Q: The target is a CoA-binding protein from Pseudofrankia.
Target sequence: MTGARMVVAIGVRYGDDETVRSLLVDTETWAVVGLSDNRARTAYQIAHYLREHGKRVIPVHPSKAEFEGEPGYARVTDIPFKVDVVDVFVRSELAGPVVDDAIAAGAGALWLQLGVRDEAAAARAEKAGLRVVMDTCPKIEAHLANW
Starting antibody, VH and VL, with residues numbered sequentially along each chain as shown: VH: EVQLVESGGGLIQPGGSLRLSCVVSGFTISNQRMSWIRQAPGKGLEWVSVIYGNGKTYYADSVKGRFTISRDSSQNTLYLQMNSLRAEDTAVYYCAREVGSYLAWGQGTLVTVSS VL: DIQMTQSPSPLSASVGDRVTITCQASQDVRRYLNWYQQKPGKAPKLLIHDAKRLEAGVPSRFSGSGSGTDFTFTISSLQPEDIATYYCQQDYSIPLTFGGGTKVEIK

Structure prediction before any mutation:
Amino acid sequence: MTGARMVVAIGVRYGDDETVRSLLVDTETWAVVGLSDNRARTAYQIAHYLREHGKRVIPVHPSKAEFEGEPGYARVTDIPFKVDVVDVFVRSELAGPVVDDAIAAGAGALWLQLGVRDEAAAARAEKAGLRVVMDTCPKIEAHLANW
Amino acid sequence: EVQLVESGGGLIQPGGSLRLSCVVSGFTISNQRMSWIRQAPGKGLEWVSVIYGNGKTYYADSVKGRFTISRDSSQNTLYLQMNSLRAEDTAVYYCAREVGSYLAWGQGTLVTVSS
Amino acid sequence: DIQMTQSPSPLSASVGDRVTITCQASQDVRRYLNWYQQKPGKAPKLLIHDAKRLEAGVPSRFSGSGSGTDFTFTISSLQPEDIATYYCQQDYSIPLTFGGGTKVEIK
């Protein structure tokens, strides 16, 4: 990873195009935090989109609702296998503890979804060695993966 | 630059105790997933223990109850307390950092358990 | 625990030969499989992660393939400096487990 950090306006993603492309193309297992069985929520719609593009989606939510045959977990640190990307749909004010869980679990990358920003948490994740994308979504960035 | 440096190995009699240390630099150990892996002379690699960033620990059956993994965030150091040592614990012990698909290794420290 | 079965156990080949080492996991590890090279007296060196991704600086004669339970490591043209023991290792779930190793020798 280059370590280069784009200077961005409010509402524009964190991380360069190669980082985004690599997360979309070169990963398998995504833990989607904020994913319940509420089909109207953006988390559910993006989880389905990721699944359509071959990702293994692990739902993380206090309800522990399953998603397409995957059992749900209350926290990222409860997942008993490798996680490539922790994808965060909780409000920015609640993102810090989720990011800290991703670090603690040894996840490879952190994706803070559109409208989710926590600069301090992103910096902790980068210092811990995680690749970080912030304030965007896979659907917006799909052209980088030819989806 | 990430570096992991193990120390504390040596010669010990069966039944004895040793504490291994792994001093890390290039990252802060306090929230990291860290492991100990060992290799007996002339043998293959064996995972020994892991500590998660939230403090949860796991052990191989061969060491459970005798070994304790821990860390000291103020000294940026990972530890392996080894009690009731046996001849089969003779090995080079490596510490390792786990991030995503990547396992960064130290150079190892030799523990010899012999009378 | 996920057991990793590696074959062949020892392997002798000539310089220039194509060398193939296989690794079988007792459970589906997806693509979360690594290959290490270890030379006598040295710590293991990661060559390949995620089944097929070469580490920086690793010669292109090394390659890996597979997913699920069956994995293959290949040296396309064996060189004298490739004398080593090679280990597969799953990092899908704890405990992290290793194959028994394949010692590659020049005959």
Every effect on binding discussed here is a computed judgement, drawn from how a structure prediction model scores the interface; neither the structures nor the outcomes are measured.
The first candidate carries VL R30Y, in CDR-L1. In the starting design, Arg30 lies against the target's Glu28 and Arg56, forming a salt bridge with Glu28 while sitting near the like charge of Arg56. What does tyrosine do there?

A: The candidate is much less likely to bind, by the model. It does not place the complex with confidence, so there are no new contacts to read. A plausible reason is that tyrosine has no positive charge to pair with Glu28.

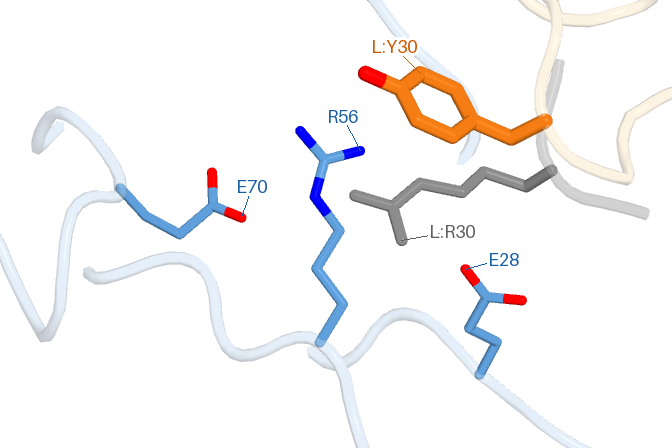
VL R30Y laid onto the earlier design's pose, with the old side chain in gray, the new one in orange and target residues Glu28, Arg56 and Glu70 in blue. In every panel, a dashed line is a polar contact in that particular model; the description keeps to bonds found in a majority of the models.

Q: Next, two substitutions together: VH G100R in CDR-H3 and VL D91S in CDR-L3. The backbone of Gly100 hydrogen-bonds with the target's Lys82 and with the backbone of Gly106. Asp91 makes a salt bridge with Lys82. How does the pair fare?

A: A large predicted loss, again without a trustworthy placement. Both changes make the surroundings of Lys82 less favorable on paper: one adds a positive charge nearby and the other removes a negative one. That may be the cause, but the pair cannot be split into separate effects. The starting design remains the working design.

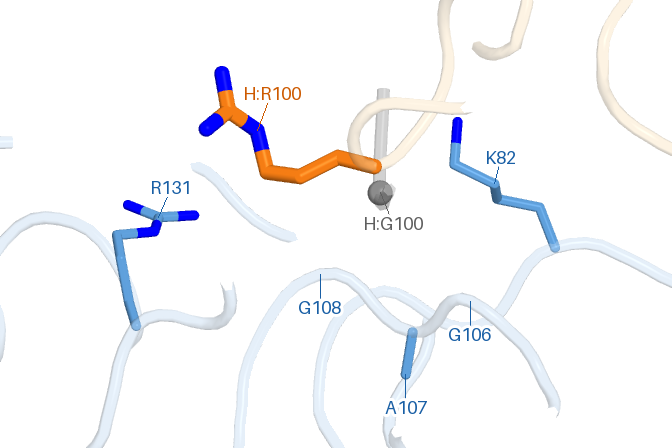
VH G100R laid onto the earlier design's pose, near target residues Lys82, Gly106, Ala107, Gly108 and Arg131.

Q: Ser101, also in CDR-H3, hydrogen-bonds with Lys82. What if VH S101D puts a negative charge there?

A: By the model, this candidate is far less likely to bind. That is surprising on charge alone, since aspartate should suit a lysine. With no confident placement of the complex, the contacts cannot explain the result. The lesson is only that an attractive charge on paper is not enough at this position.

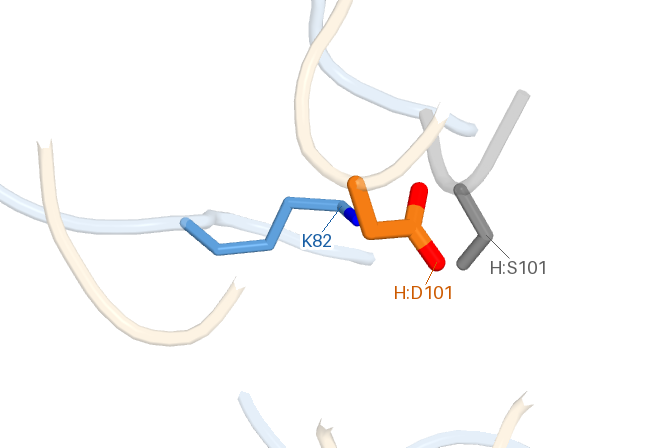
VH S101D laid onto the earlier design's pose, with target residue Lys82.

Q: Now VH R33K, in CDR-H1. Arg33 uses its side chain to hydrogen-bond with the backbone of the target's Ala105. Lysine keeps the positive charge in a different shape. Does that matter?

A: It does: the candidate is more likely to bind, by the model, and becomes the working design. Lys33 now rests against Gly106, and the hydrogen bond to Ala105 is gone. Losing a hydrogen bond would not normally suggest a gain, so the listed contacts leave this one unexplained.

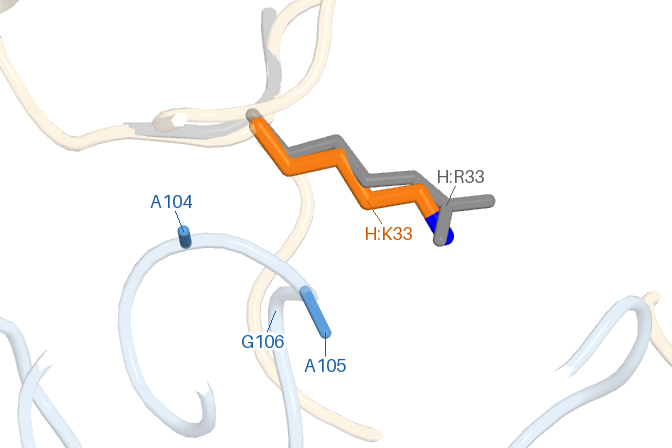
VH R33K beside target residues Ala104, Ala105 and Gly106.

Q: With Lys33 in place, consider VL Y92D, in CDR-L3. Tyr92 hydrogen-bonds with the target's Arg56, lies against Phe81, and pairs backbone to backbone with Lys82. Could aspartate do as well beside Arg56?

A: The model predicts a loss. Only the backbone pairing with Lys82 survives; Asp92 makes no listed contact with Arg56 or Phe81. Nearby, VL Arg31 loses its hydrogen bond to the backbone of Asp26 and ends up close to Lys55, a like charge. Probably the small, charged side chain cannot replace tyrosine's aromatic surface against Phe81. The working design is unchanged.

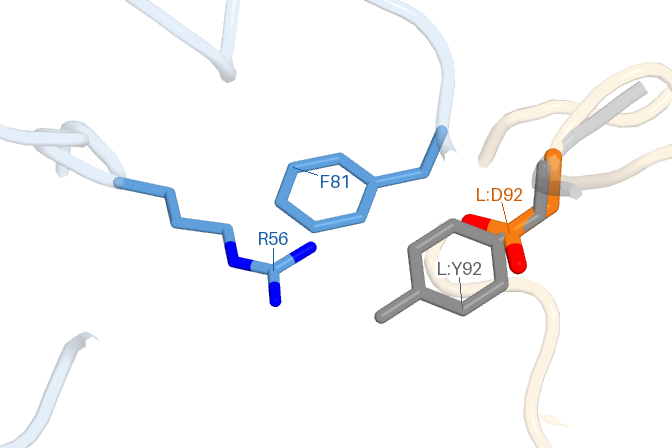
VL Y92D beside target residues Arg56 and Phe81.

Q: What about Arg31 itself, in CDR-L1? In the working design its side chain hydrogen-bonds with the backbone of Asp26 and Thr27, rests on Thr27, and forms a salt bridge with Glu28. The substitution is VL R31Y.

A: This candidate is less likely to bind, by the model. Tyr31 keeps only a marginal contact with Glu28, and the other interactions disappear. The likely reason is the missing positive charge, which leaves Glu28 without this partner. Arg31 stays.

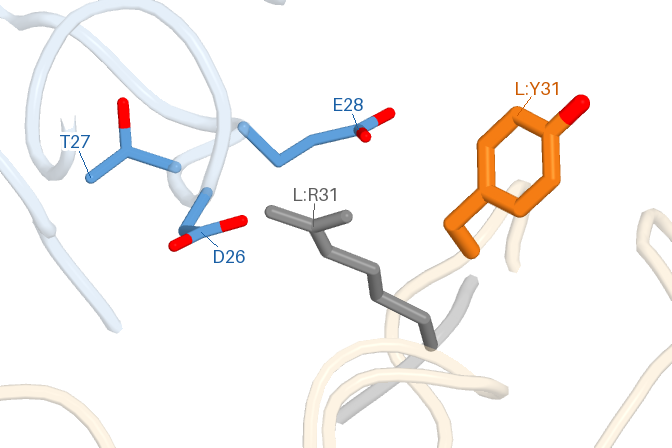
VL R31Y beside target residues Asp26, Thr27 and Glu28.

Q: Back to its neighbor, with a milder change: VL R30K. Arg30 still touches Glu28 and Arg56 and holds the salt bridge with Glu28. Is keeping the positive charge enough?

A: Not according to the prediction, which is a loss. Lys30 still lies against Glu28, but the salt bridge and the contact with Arg56 are no longer seen. Arginine's broader charged group may be what lets it engage both residues. The working design keeps Arg30.

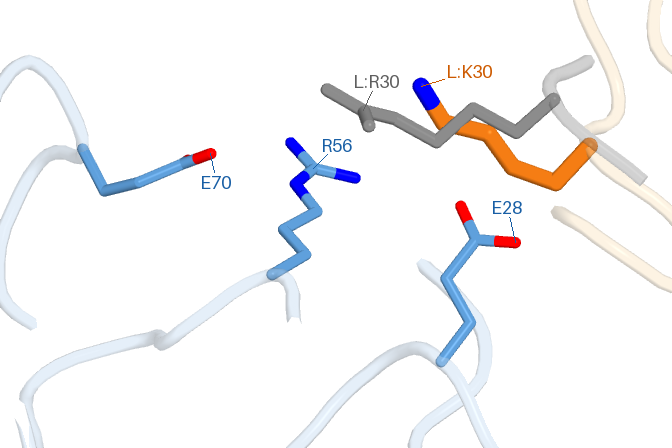
VL R30K beside target residues Glu28, Arg56 and Glu70.

Q: On the heavy chain, VH N31I changes CDR-H1. Asn31 sits against the target's Ile103. What does isoleucine bring?

A: A predicted gain, so this candidate becomes the working design, now with Ile31 and Lys33. Ile31 touches the same Ile103, and a greasy side chain probably suits that neighbor better than a polar one. Elsewhere, VH Val99 gains contact with Leu130, while VL Arg31 moves onto Glu28 and gives up its hydrogen bond to the backbone of Asp26.

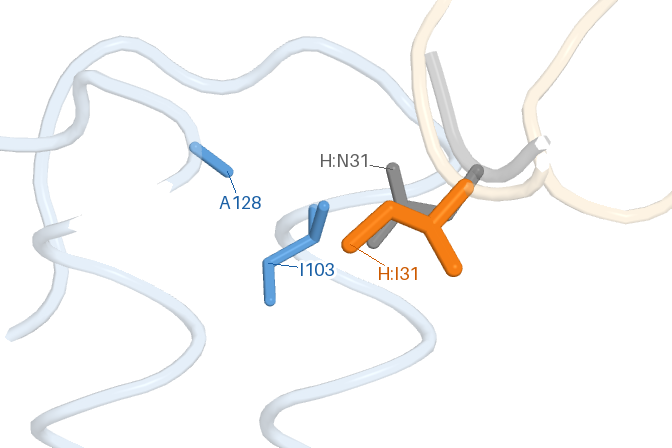
VH N31I beside target residues Ile103 and Ala128.

Q: Here both CDR-L1 arginines change at once: VL R30Y with VL R31K. Arg30 contacts Glu28 and Arg56, with its salt bridge to Glu28; Arg31 now rests on Glu28. Can the two substitutions compensate for each other?

A: The candidate is less likely to bind, by the model. Tyr30 still touches Glu28, and Lys31 hydrogen-bonds with the backbone of Asp26, but no salt bridge to Glu28 remains. That lost charge pairing is a reasonable suspect, although the result belongs to the pair. Neither substitution is kept.

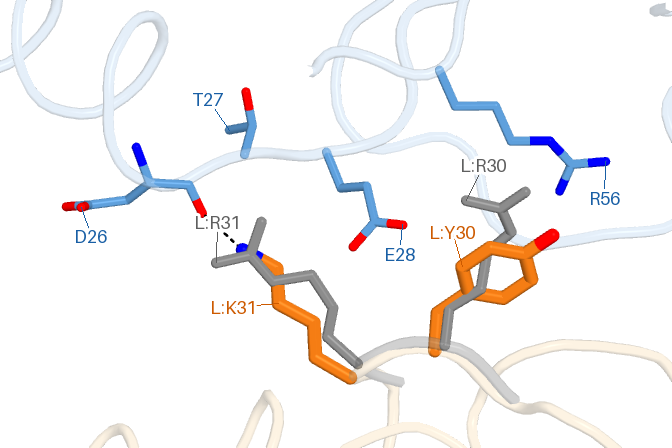
VL R30Y and R31K beside target residues Asp26, Thr27, Glu28 and Arg56.

Q: Another pair: VL Y32R in CDR-L1 and VL R53G in CDR-L2. Tyr32 hydrogen-bonds with Thr29 and Asp84 and lies against Lys82 and Asp84. Arg53 rests on Asp26 and forms a salt bridge with it. What happens?

A: A large predicted loss. Arg32 does gain a salt bridge with Asp84 and contact with Glu28, but it also sits close to Lys82, and Gly53 has almost no contact with Asp26. Further away, VH Ser101 loses its hydrogen bond with Lys82, and VL Tyr92 loses the one with Arg56. Crowding positive charge against Lys82 may contribute, but the two substitutions cannot be separated. The working design stands.

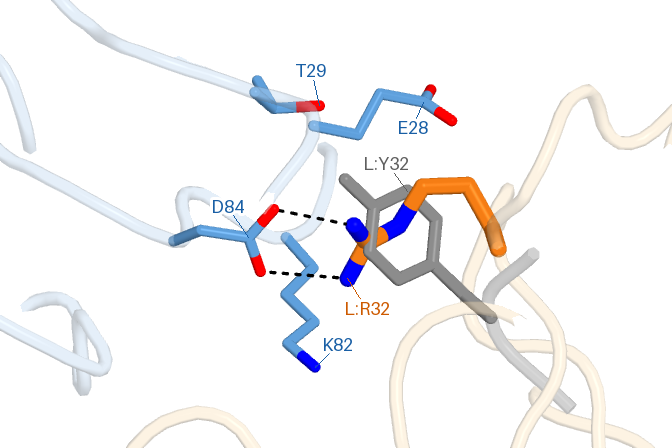
VL Y32R beside target residues Glu28, Thr29, Lys82 and Asp84.

Q: Position 53 again, with a different partner: VL R53I and VL S93V. Arg53 still has its salt bridge with Asp26, while Ser93, in CDR-L3, makes only slight contact with Pro80. Is trading charge and polarity for two greasy side chains sensible?

A: By the model, yes: the candidate is more likely to bind, and both substitutions join the working design. Val93 now rests against Phe81, a natural match between hydrophobic groups and perhaps the source of the gain. Ile53 still touches Asp26 but gives up the salt bridge, so its own share is unclear.

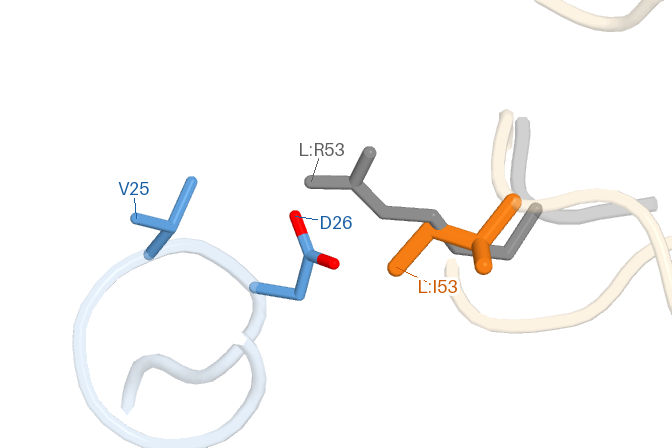
VL R53I beside target residues Val25 and Asp26.

Q: VH K33R puts the original arginine back into this improved background. Lys33 rests against Gly106. Does arginine matter now?

A: The model sees essentially no difference. Arg33 regains its hydrogen bond to the backbone of Ala105 and touches both Ala105 and Gly106, yet the extra contacts bring no predicted gain. Both side chains are positively charged, which may be why either is tolerated. The working design keeps Lys33.

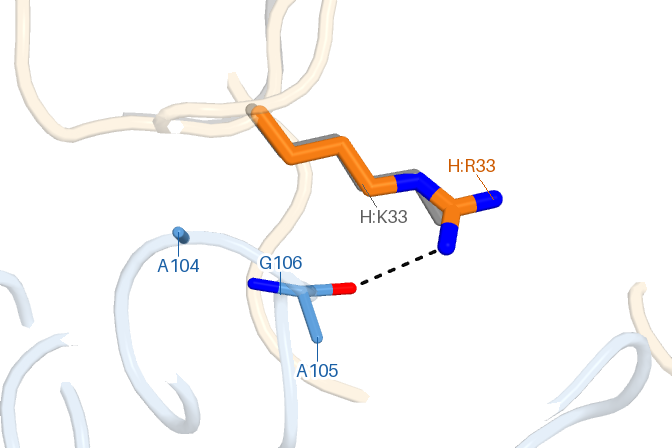
VH K33R beside target residues Ala104, Ala105 and Gly106.

Q: VL Y92D can also be retested in this background. Tyr92 has the same three interactions: the hydrogen bond with Arg56, the contact with Phe81 and the backbone pairing with Lys82.

A: It is again a predicted loss, and again only the backbone pairing remains. The same inference holds: aspartate offers no aromatic surface for Phe81. Tyr92 stays.

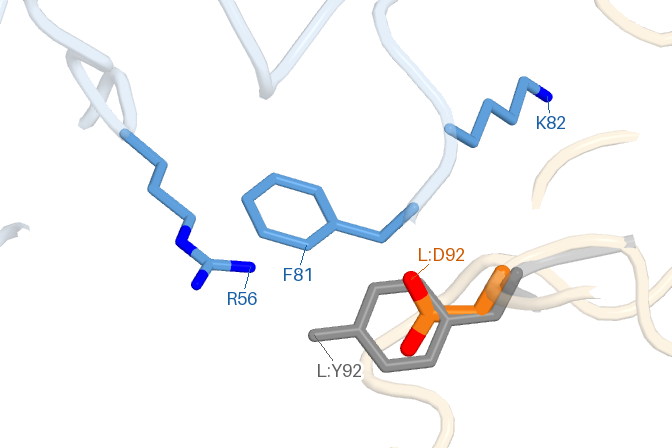
VL Y92D beside target residues Arg56, Phe81 and Lys82.

Q: Next, VH G100S with VL R31M. Gly100 pairs backbone to backbone with Gly106; Arg31 contacts Glu28 and forms a salt bridge with it. What is the effect?

A: This candidate is much less likely to bind, by the model. Ser100 keeps the Gly106 pairing and even adds hydrogen bonds with Lys82, while Met31 touches Glu28 without a salt bridge. VH Gln32 also loses its contacts with Ala128. Methionine's lack of charge fits a loss, but the contacts do not account for its size, and the blame cannot be divided. The working design is unchanged.

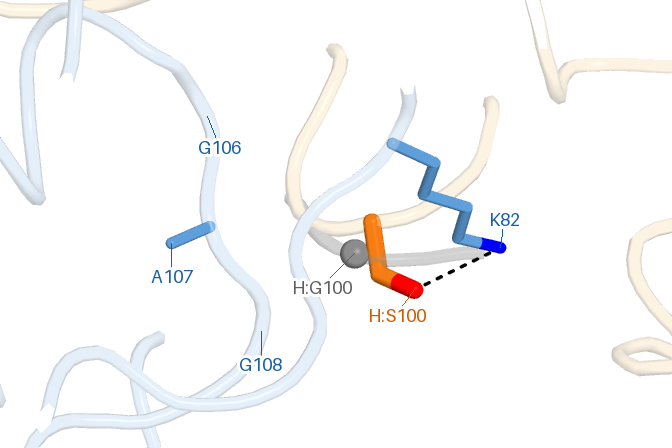
VH G100S beside target residues Lys82, Gly106, Ala107 and Gly108.

Q: And VH K33Y with VL R30K? Lys33 rests on Gly106, and Arg30 keeps its salt bridge with Glu28 and its contact with Arg56.

A: A large predicted loss, with no reliable placement to inspect. R30K alone gave a smaller loss in an earlier background, so the bulky, uncharged tyrosine may add to the harm, though that is tentative. Neither substitution is carried forward.

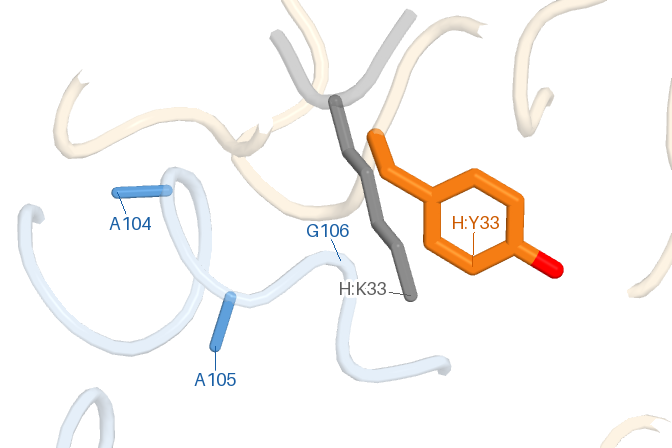
VH K33Y laid onto the earlier design's pose, near target residues Ala104, Ala105 and Gly106.

Q: That was the last substitution. Where does the working design end up?

A: The best design carries VH N31I and R33K with VL R53I and S93V, and is predicted to be far more likely to bind than the starting antibody.
Final design, VH and VL: VH: EVQLVESGGGLIQPGGSLRLSCVVSGFTISIQKMSWIRQAPGKGLEWVSVIYGNGKTYYADSVKGRFTISRDSSQNTLYLQMNSLRAEDTAVYYCAREVGSYLAWGQGTLVTVSS VL: DIQMTQSPSPLSASVGDRVTITCQASQDVRRYLNWYQQKPGKAPKLLIHDAKILEAGVPSRFSGSGSGTDFTFTISSLQPEDIATYYCQQDYVIPLTFGGGTKVEIK

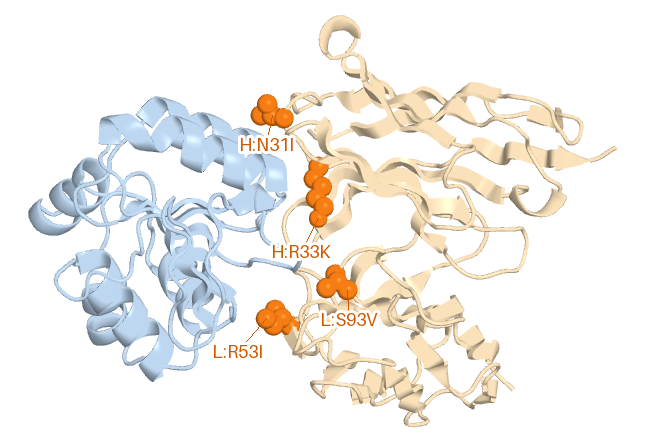
The whole final complex, with the target in pale blue, the binder in pale orange and the side chains that differ from the start as orange spheres.

Q: What does this target want from a binder?

A: The predictions favor matching each patch with its own chemistry. On VH, position 31 favors a hydrophobic side chain against Ile103, and position 33 accepts lysine or arginine; tyrosine there is doubtful, having been tried only alongside another change. Gly100 and Ser101 are best left alone: aspartate at 101 fares badly, and both changes at 100 came in losing pairs.

On VL, Arg30 and Arg31 face acidic Glu28. Lysine at 30 and tyrosine at 31 each cost predicted binding on their own, so arginine is the safer choice at both. Tyr92 should keep its aromatic ring near Phe81 and Arg56, since aspartate loses in two backgrounds. Valine at 93 and isoleucine at 53 look favorable together, but their separate merits are unknown. Tyr32 and Asp91 also appear worth keeping, on weaker evidence, because each was changed only as part of a pair.

Around Lys82, the final model shows salt bridges from VL Asp50 and Asp91. Adding positive charge nearby is best avoided, yet the aspartate result at VH 101 warns that adding negative charge is no guarantee either.